A binder for this site on an ArsR family transcriptional regulator from the Terrabacteria group faces a mixed surface, where acidic side chains and exposed loop backbone lie beside nonpolar patches on helices. It has to cover the nonpolar parts without leaving the polar groups cut off from both water and hydrogen-bond partners.

Target sequence: MLVAMTSQIDQVESLEERLEQPEPSDMRADVVFAALSDPLRITIVQRLMSEGDDAFRSCTWVGIDRPKSTLTHHFRVLREAGIIEQRRYGTERRSRVRVDDLAARFPGLLDMVLAAPLD

Starting nanobody (VHH) sequence: EVKLVESGGGLVQPGGSLRLSCAASGFDFKYFIMGWYRQTPGKQRDLVADIFLVGFPRYGDSVKGRFTISRDNTKNTVYLQMNSLKPEDTAVYYCAAFLYFNPQVPYWGQGTQVTVSS

Here is the predicted structure of the unmutated complex.
């Protein structure tokens, strides 16, 4: 991907574009709960949080063995609910959990997602 | 380099209070579950309290109602307020930092001694 082919941090940062997601005050609890009612989306959130940093991560980095179109759909559902934010890095999208926004609007929600058993 | 530095331990009479602090550096504090454990000689470390990212606390049964854990993400610090101290609270108290699904954790501090005695 074009972003992955460049080694310069300044060049990568200048190409970033945020995709649309709700403002924190516009996030709805029912939409958020519906987005988290799918075990694959819970897994995506858990994987995005597994390194304990604020990095944006590609779909490939998340490493879920599913068709690309399926993963694109799940990331869109999470973004439109307000759980993740996405930015374009050239031709790829990278995602990050909106930790501060979720903590403010839904105290304890992320804590439950991170602790959730999925098997 | 990850560092967790505990302070605030000491000698206190039964019924007294102490406040422990743990200053953290070398990792992104707000993403970590923070905790306090305690250990007496010859025994395993026991969970005293932990606190999740948004400040949702959990307590061991023996300290509920007497101890309060809190965190300040702007100061990268977790606290343990210890009230109504009893001789059985005597232990070395350790600060810890966790992430679920990460085998590189937990990170541990060096510990601080708390002694409750007449």
């Amino acid at each position: 991907m074009l972003v992955a082919m460049t080694s310069q941090i300044d060049q990568v940062e200048s190409l970033e574009e945020r995709l649309e997601q709700p403002e924190p005050s516009d996030m709805r609890a029912d939409v958020v709960f519906a987005a988290l009612s799918d075990p694959l989306r819970i897994t995506i959130v858990q994987r995005l949080m597994s390194e304990g940093d604020d990095a944006f991560r590609s779909c490939t980095w998340v490493g879920i063995d599913r068709p690309k179109s399926t993963l694109t759909h799940h990331f869109r559902v999470l973004r439109e609910a307000g759980i993740i934010e996405q930015r374009r890095y050239g031709t790829e999208r990278r995602s990050r959990v909106r930790v501060d926004d979720l903590a403010a609007r839904f105290p304890g929600l992320l804590d439950m997602v991170l602790a959730a058993p999925l098997d | 380099e990850v560092k967790l530095v505990e302070s605030g331990g000491g000698l206190v009479q039964p019924g007294g209070s102490l406040r422990l602090s743990c200053a953290a550096s070398g990792f992104d504090f707000k993403y970590f579950i923070m905790g306090w454990y305690r250990q007496t000689p010859g025994k395993q470390r026991d969970l005293v309290a932990d606190i999740f990212l948004v400040g949702f606390p959990r307590y061991g049964d023996s300290v509920k109602g007497r101890f309060t854990i809190s965190r300040d993400n702007t100061k990268n610090t977790v606290y343990l307020q210890m009230n109504s101290l009893k001789p059985e609270d005597t232990a070395v108290y350790y600060c810890a930092a966790f992430l679920y699904f990460n085998p590189q954790v937990p990170y541990w501090g060096q510990g601080t001694q708390v002694t409750v005695s007449s």

All structures here are modelled, and every effect on binding comes from a computed interface score rather than a measurement. Numbering is sequential along each chain and follows no antibody scheme.

At the start, the binder's CDR1 lays Y31 against target M49, V99 and the G52–D54 loop, while its K30 forms a salt bridge with target D100. CDR2 sits around target D111, and CDR3 reaches target Q46, S50, G52, L114 and A115. Each candidate is made from, and compared with, the best design so far.

The first candidate, F56N in CDR2, scores above the starting design. The phenylalanine only grazes target D111, whereas asparagine hydrogen-bonds to it, as the backbone of binder G55 now does too. An amide probably suits this carboxylate better than a ring does. Although binder V54 loses its packing against target P107, F56N is carried forward.

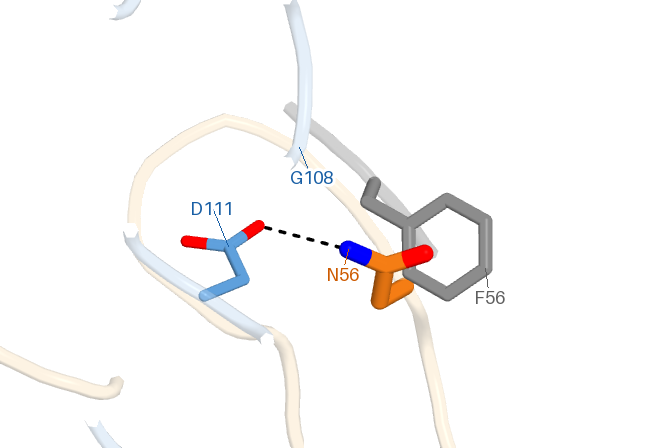
Binder edit F56N is shown near target G108 and D111, with the old side chain gray, the new one orange and target residues blue. In every panel, a dashed line is a polar contact in that particular model; a bond that most other predictions lack is treated as absent in the text.

With Y31L in CDR1, predicted binding is much weaker. The tyrosine lies against target M49, G52, D53, D54 and V99 and hydrogen-bonds to D54, while the leucine variant cannot be placed reliably. Leucine has neither the broad ring nor the hydroxyl, suggesting that hydrophobicity alone is insufficient here.

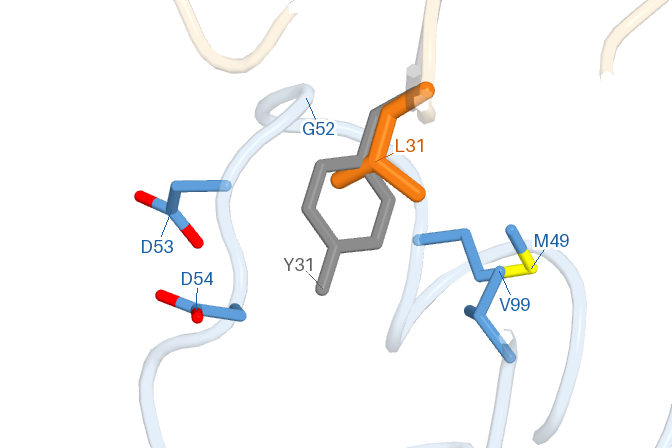
Binder edit Y31L is shown with target M49, G52, D53, D54 and V99.

F101L in CDR3 is expected to hurt binding. The phenylalanine rests on target Q46, and with leucine the model settles on no dependable arrangement. Loss of a flat packing surface may contribute, but there are no new contacts to check this against.

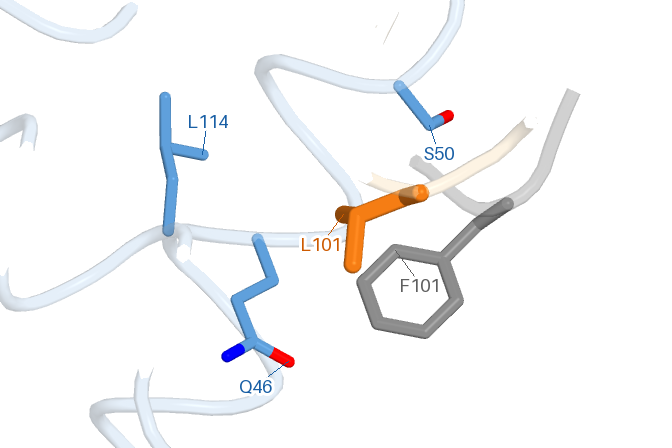
Binder edit F101L is shown with target Q46, S50 and L114.

V54S/N102K scores about level with the best design so far. Binder V54 has only glancing contacts, whereas serine hydrogen-bonds to target D111 through both backbone and side chain. Binder residue 102 trades a hydrogen bond to the target S50 backbone for a salt bridge with target E51. CDR1 also gains contacts, but binder G55 loses its bond to target D111, and binder F52 its packing against target A115. Gains and losses may cancel, and the pair is not kept.

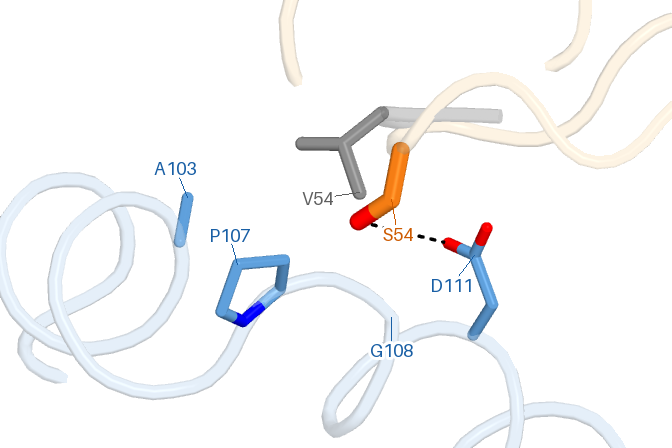
Binder edit V54S is shown with target A103, P107, G108 and D111.

With D28Y/F52N, the modelled interface deteriorates sharply. The edits remove a binder negative charge near target D54 and a ring that lies against target D111 and A115. No reliable complex emerges, and the damage cannot be assigned to either edit alone.

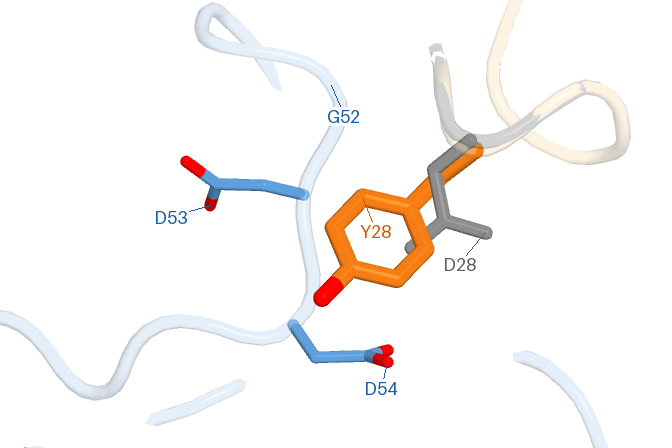
Binder edit D28Y is shown near target G52, D53 and D54, with the variant laid onto the earlier design's pose.

F52R leaves predicted binding essentially unchanged. Arginine keeps the packing against target D111, though not A115, and forms no salt bridge. Binder Y100 gains a hydrogen bond to target D111 while binder G55 and N56 lose theirs, so the contacts seem merely redistributed. The edit is set aside.

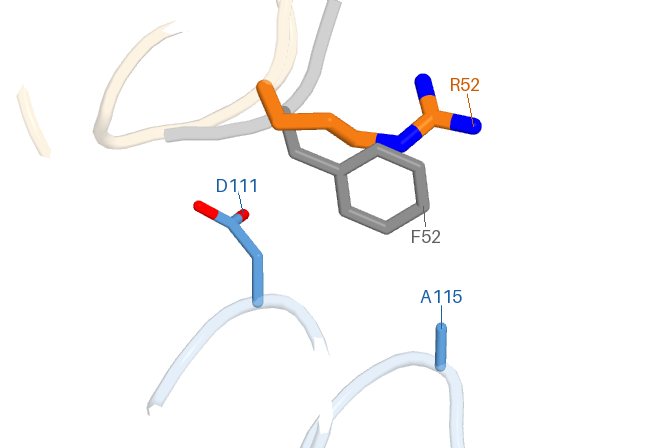
Binder edit F52R is shown with target D111 and A115.

N56I is inferior by the score. Isoleucine's side chain cannot supply asparagine's hydrogen bond to target D111, and the variant's placement is uncertain. Like the original phenylalanine, it is nonpolar, which suggests that this position prefers a polar group.

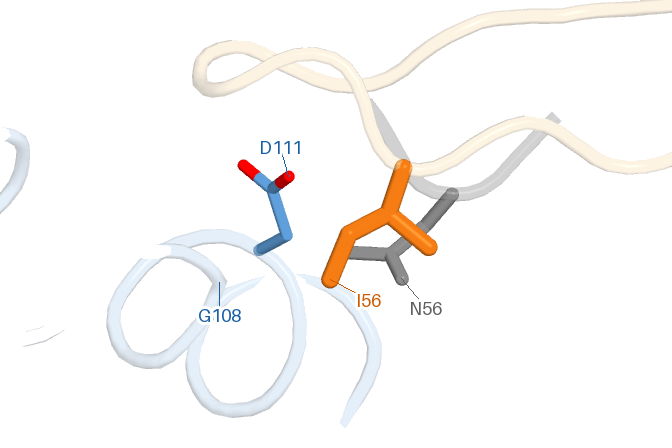
Binder edit N56I is shown with target G108 and D111.

L53R in CDR2 scores far below the best design so far. Leucine leans on target L114 while its backbone hydrogen-bonds to target D111, and the arginine variant has no trustworthy placement. A long, charged side chain may fit poorly on this nonpolar spot, despite the acids nearby.

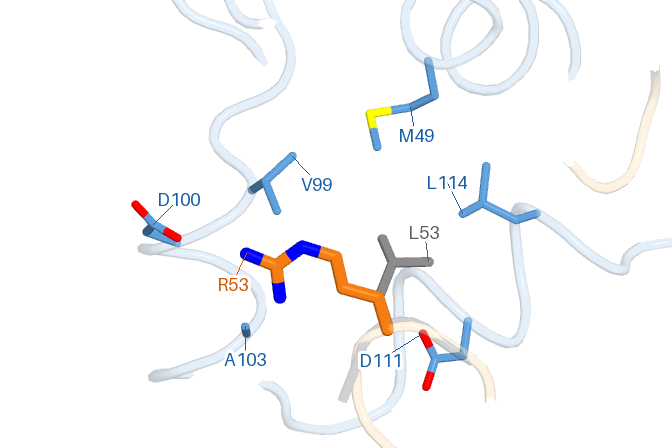
Binder edit L53R is overlaid on the earlier design's pose, with target M49, V99, D100, A103, D111 and L114.

With V54A, the modelled interface improves. Valine only skims target A103, P107, G108 and D111, whereas the alanine backbone hydrogen-bonds to D111. Binder N56 adds a backbone bond to the same aspartate, and binder F52 reaches target L114. The smaller side chain plausibly lets the CDR2 main chain settle closer. V54A joins F56N in the best design so far.

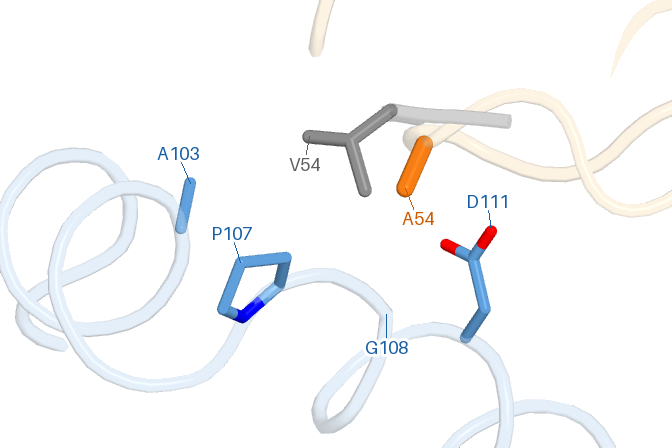
Binder edit V54A is shown with target A103, P107, G108 and D111.

Predicted binding is weaker with N102Q. Glutamine retains the hydrogen bond to the target S50 backbone, but binder F32 loses its packing against target G52, and binder F52 against target L114. Other contacts appear, including a salt bridge from binder K30 to target D54, so the contacts do not clearly explain the decline.

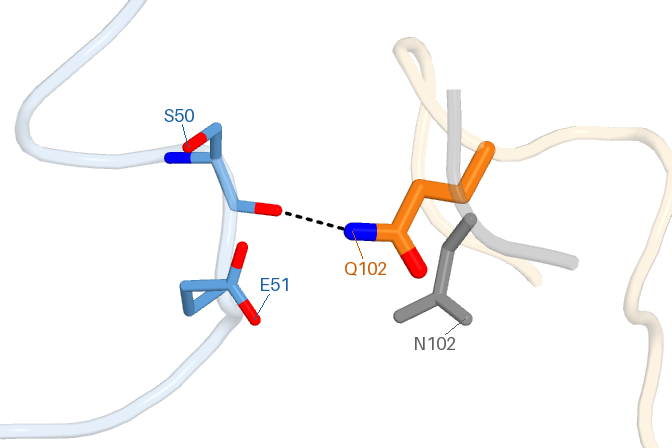
Binder edit N102Q is shown near target S50 and E51, with the old binder laid onto the new pose.

Y31N is expected to hurt binding greatly. Asparagine can form hydrogen bonds but is probably too small to span target M49, V99 and the G52–D54 loop as tyrosine does, and no convincing complex is found. A polar replacement thus fares poorly, just as a nonpolar one does.

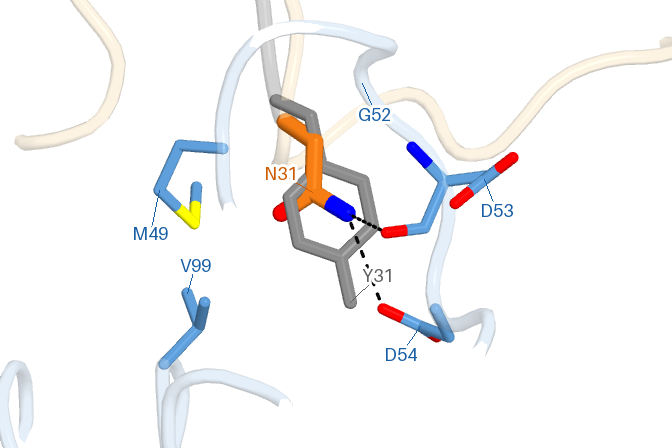
Binder edit Y31N is shown with target M49, G52, D53, D54 and V99.

Y31N/Y100I is far inferior by the score. It removes the same tyrosine along with a CDR3 ring that rests on target L114, leaving the binder's position unresolved. Because Y31N alone is so costly, this candidate says little about Y100I.

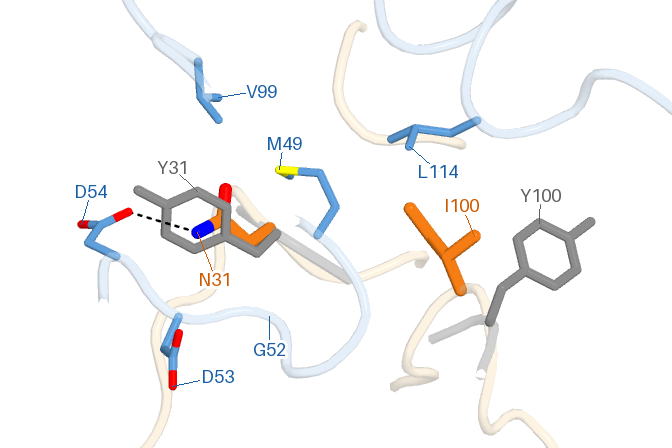
Binder edits Y31N/Y100I are shown with target M49, G52, D53, D54, V99 and L114.

F32Y/F52W scores below the best design so far. Binder residue 32 goes from packing against target G52 to brushing it, and tryptophan keeps target D111 and A115 but loses L114. Despite some new packing elsewhere, binder N102 also loses its bond to target S50. The larger side chains may shift the loops, although their effects cannot be separated.

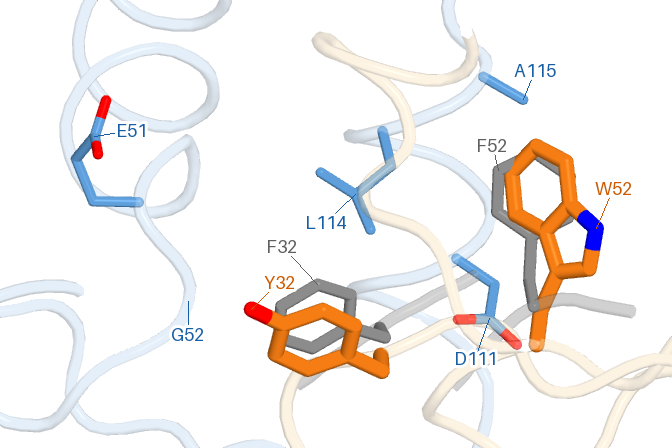
Binder edits F32Y/F52W are shown with target E51, G52, D111, L114 and A115.

With L99P in CDR3, the modelled interface deteriorates severely. Leucine lies along target S50, E51 and G52, while the proline variant finds no well-defined position. Proline shortens the side chain's reach, removes a backbone NH and constrains the loop, any of which could be responsible.

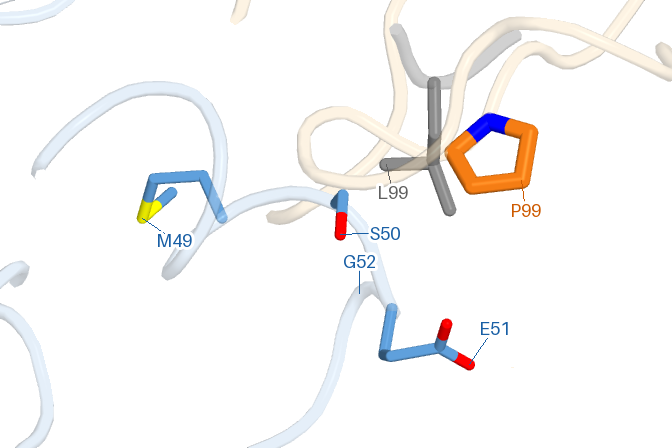
Binder edit L99P is overlaid on the earlier design's pose, with target M49, S50, E51 and G52.

F52K is expected to help binding. Where the ring covers target D111, L114 and A115, lysine packs against D111 alone, without a modelled salt bridge. Binder N56 loses its bonds to target D111, and binder L53 its packing against target L114. Meanwhile, binder D28 gains packing against target D53 and a hydrogen bond to the target D54 backbone, and binder K30 settles against target D100. Better seating of CDR1 may explain the gain. Charge alone seems insufficient, since arginine brings no benefit in the earlier design. F52K is carried forward.

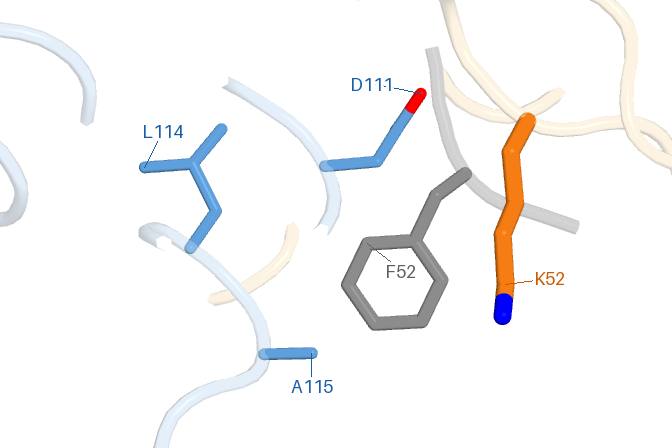
Binder edit F52K is shown with target D111, L114 and A115.

With F101L/N102K, predicted binding is stronger. Binder residue 101 keeps target Q46 and exchanges target L114 for S50, while lysine replaces the hydrogen bond to the S50 backbone with a salt bridge to target E51. Binder K30 also gains packing against target V99. In an earlier design, F101L alone scores lower and N102K with V54S is neutral, so the benefit may depend on the pairing or on the altered CDR2. Both edits are kept.

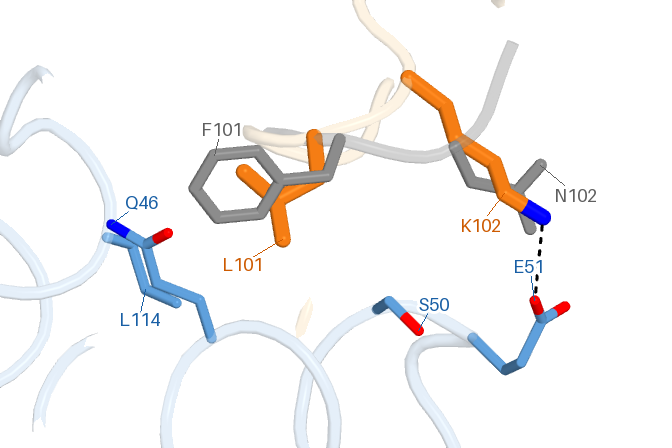
Binder edits F101L/N102K are shown with target Q46, S50, E51 and L114.

The best design overall is F52K/V54A/F56N/F101L/N102K, which scores far above the start and has a confidently predicted interface.

Final sequence: EVKLVESGGGLVQPGGSLRLSCAASGFDFKYFIMGWYRQTPGKQRDLVADIKLAGNPRYGDSVKGRFTISRDNTKNTVYLQMNSLKPEDTAVYYCAAFLYLKPQVPYWGQGTQVTVSS

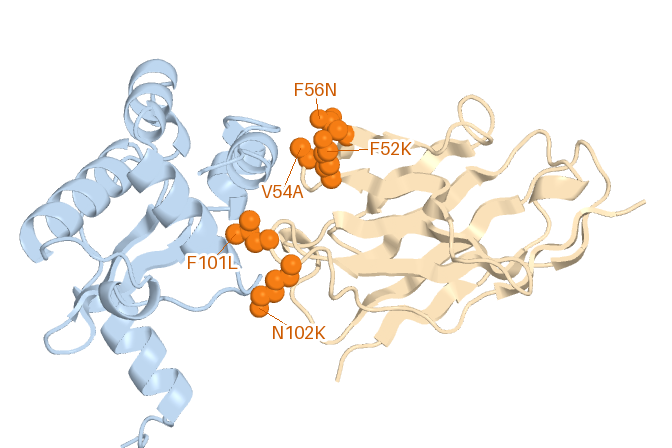
The whole final complex is shown with the target pale blue, the binder pale orange and side chains that differ from the start as orange spheres.

The predictions favor a binder that packs over the target's G52–D54 loop and offers polar partners to the surrounding acids. In CDR1, that means tyrosine at 31 for broad packing and hydrogen bonds, beside K30, which is never varied but forms salt bridges with target D54 and D100. In CDR2, they favor lysine at 52, leucine at 53 and a small alanine at 54, with the backbones of the latter two bonding to target D111. Asparagine is preferred at binder position 56, although its own bonds are absent from the final model. In CDR3, L99 covers target E51 and G52, Y100 meets target D111, L114 and A115, and the L101/K102 pair supplies packing and a salt bridge to target E51.

On the binder, the predictions argue against smaller side chains at 31, arginine at 53, nonpolar residues at 56, proline at 99, glutamine at 102, and the pairs D28Y/F52N and F32Y/F52W. Acidic as the site is, added positive charge is favored only at particular positions and with suitable neighbours.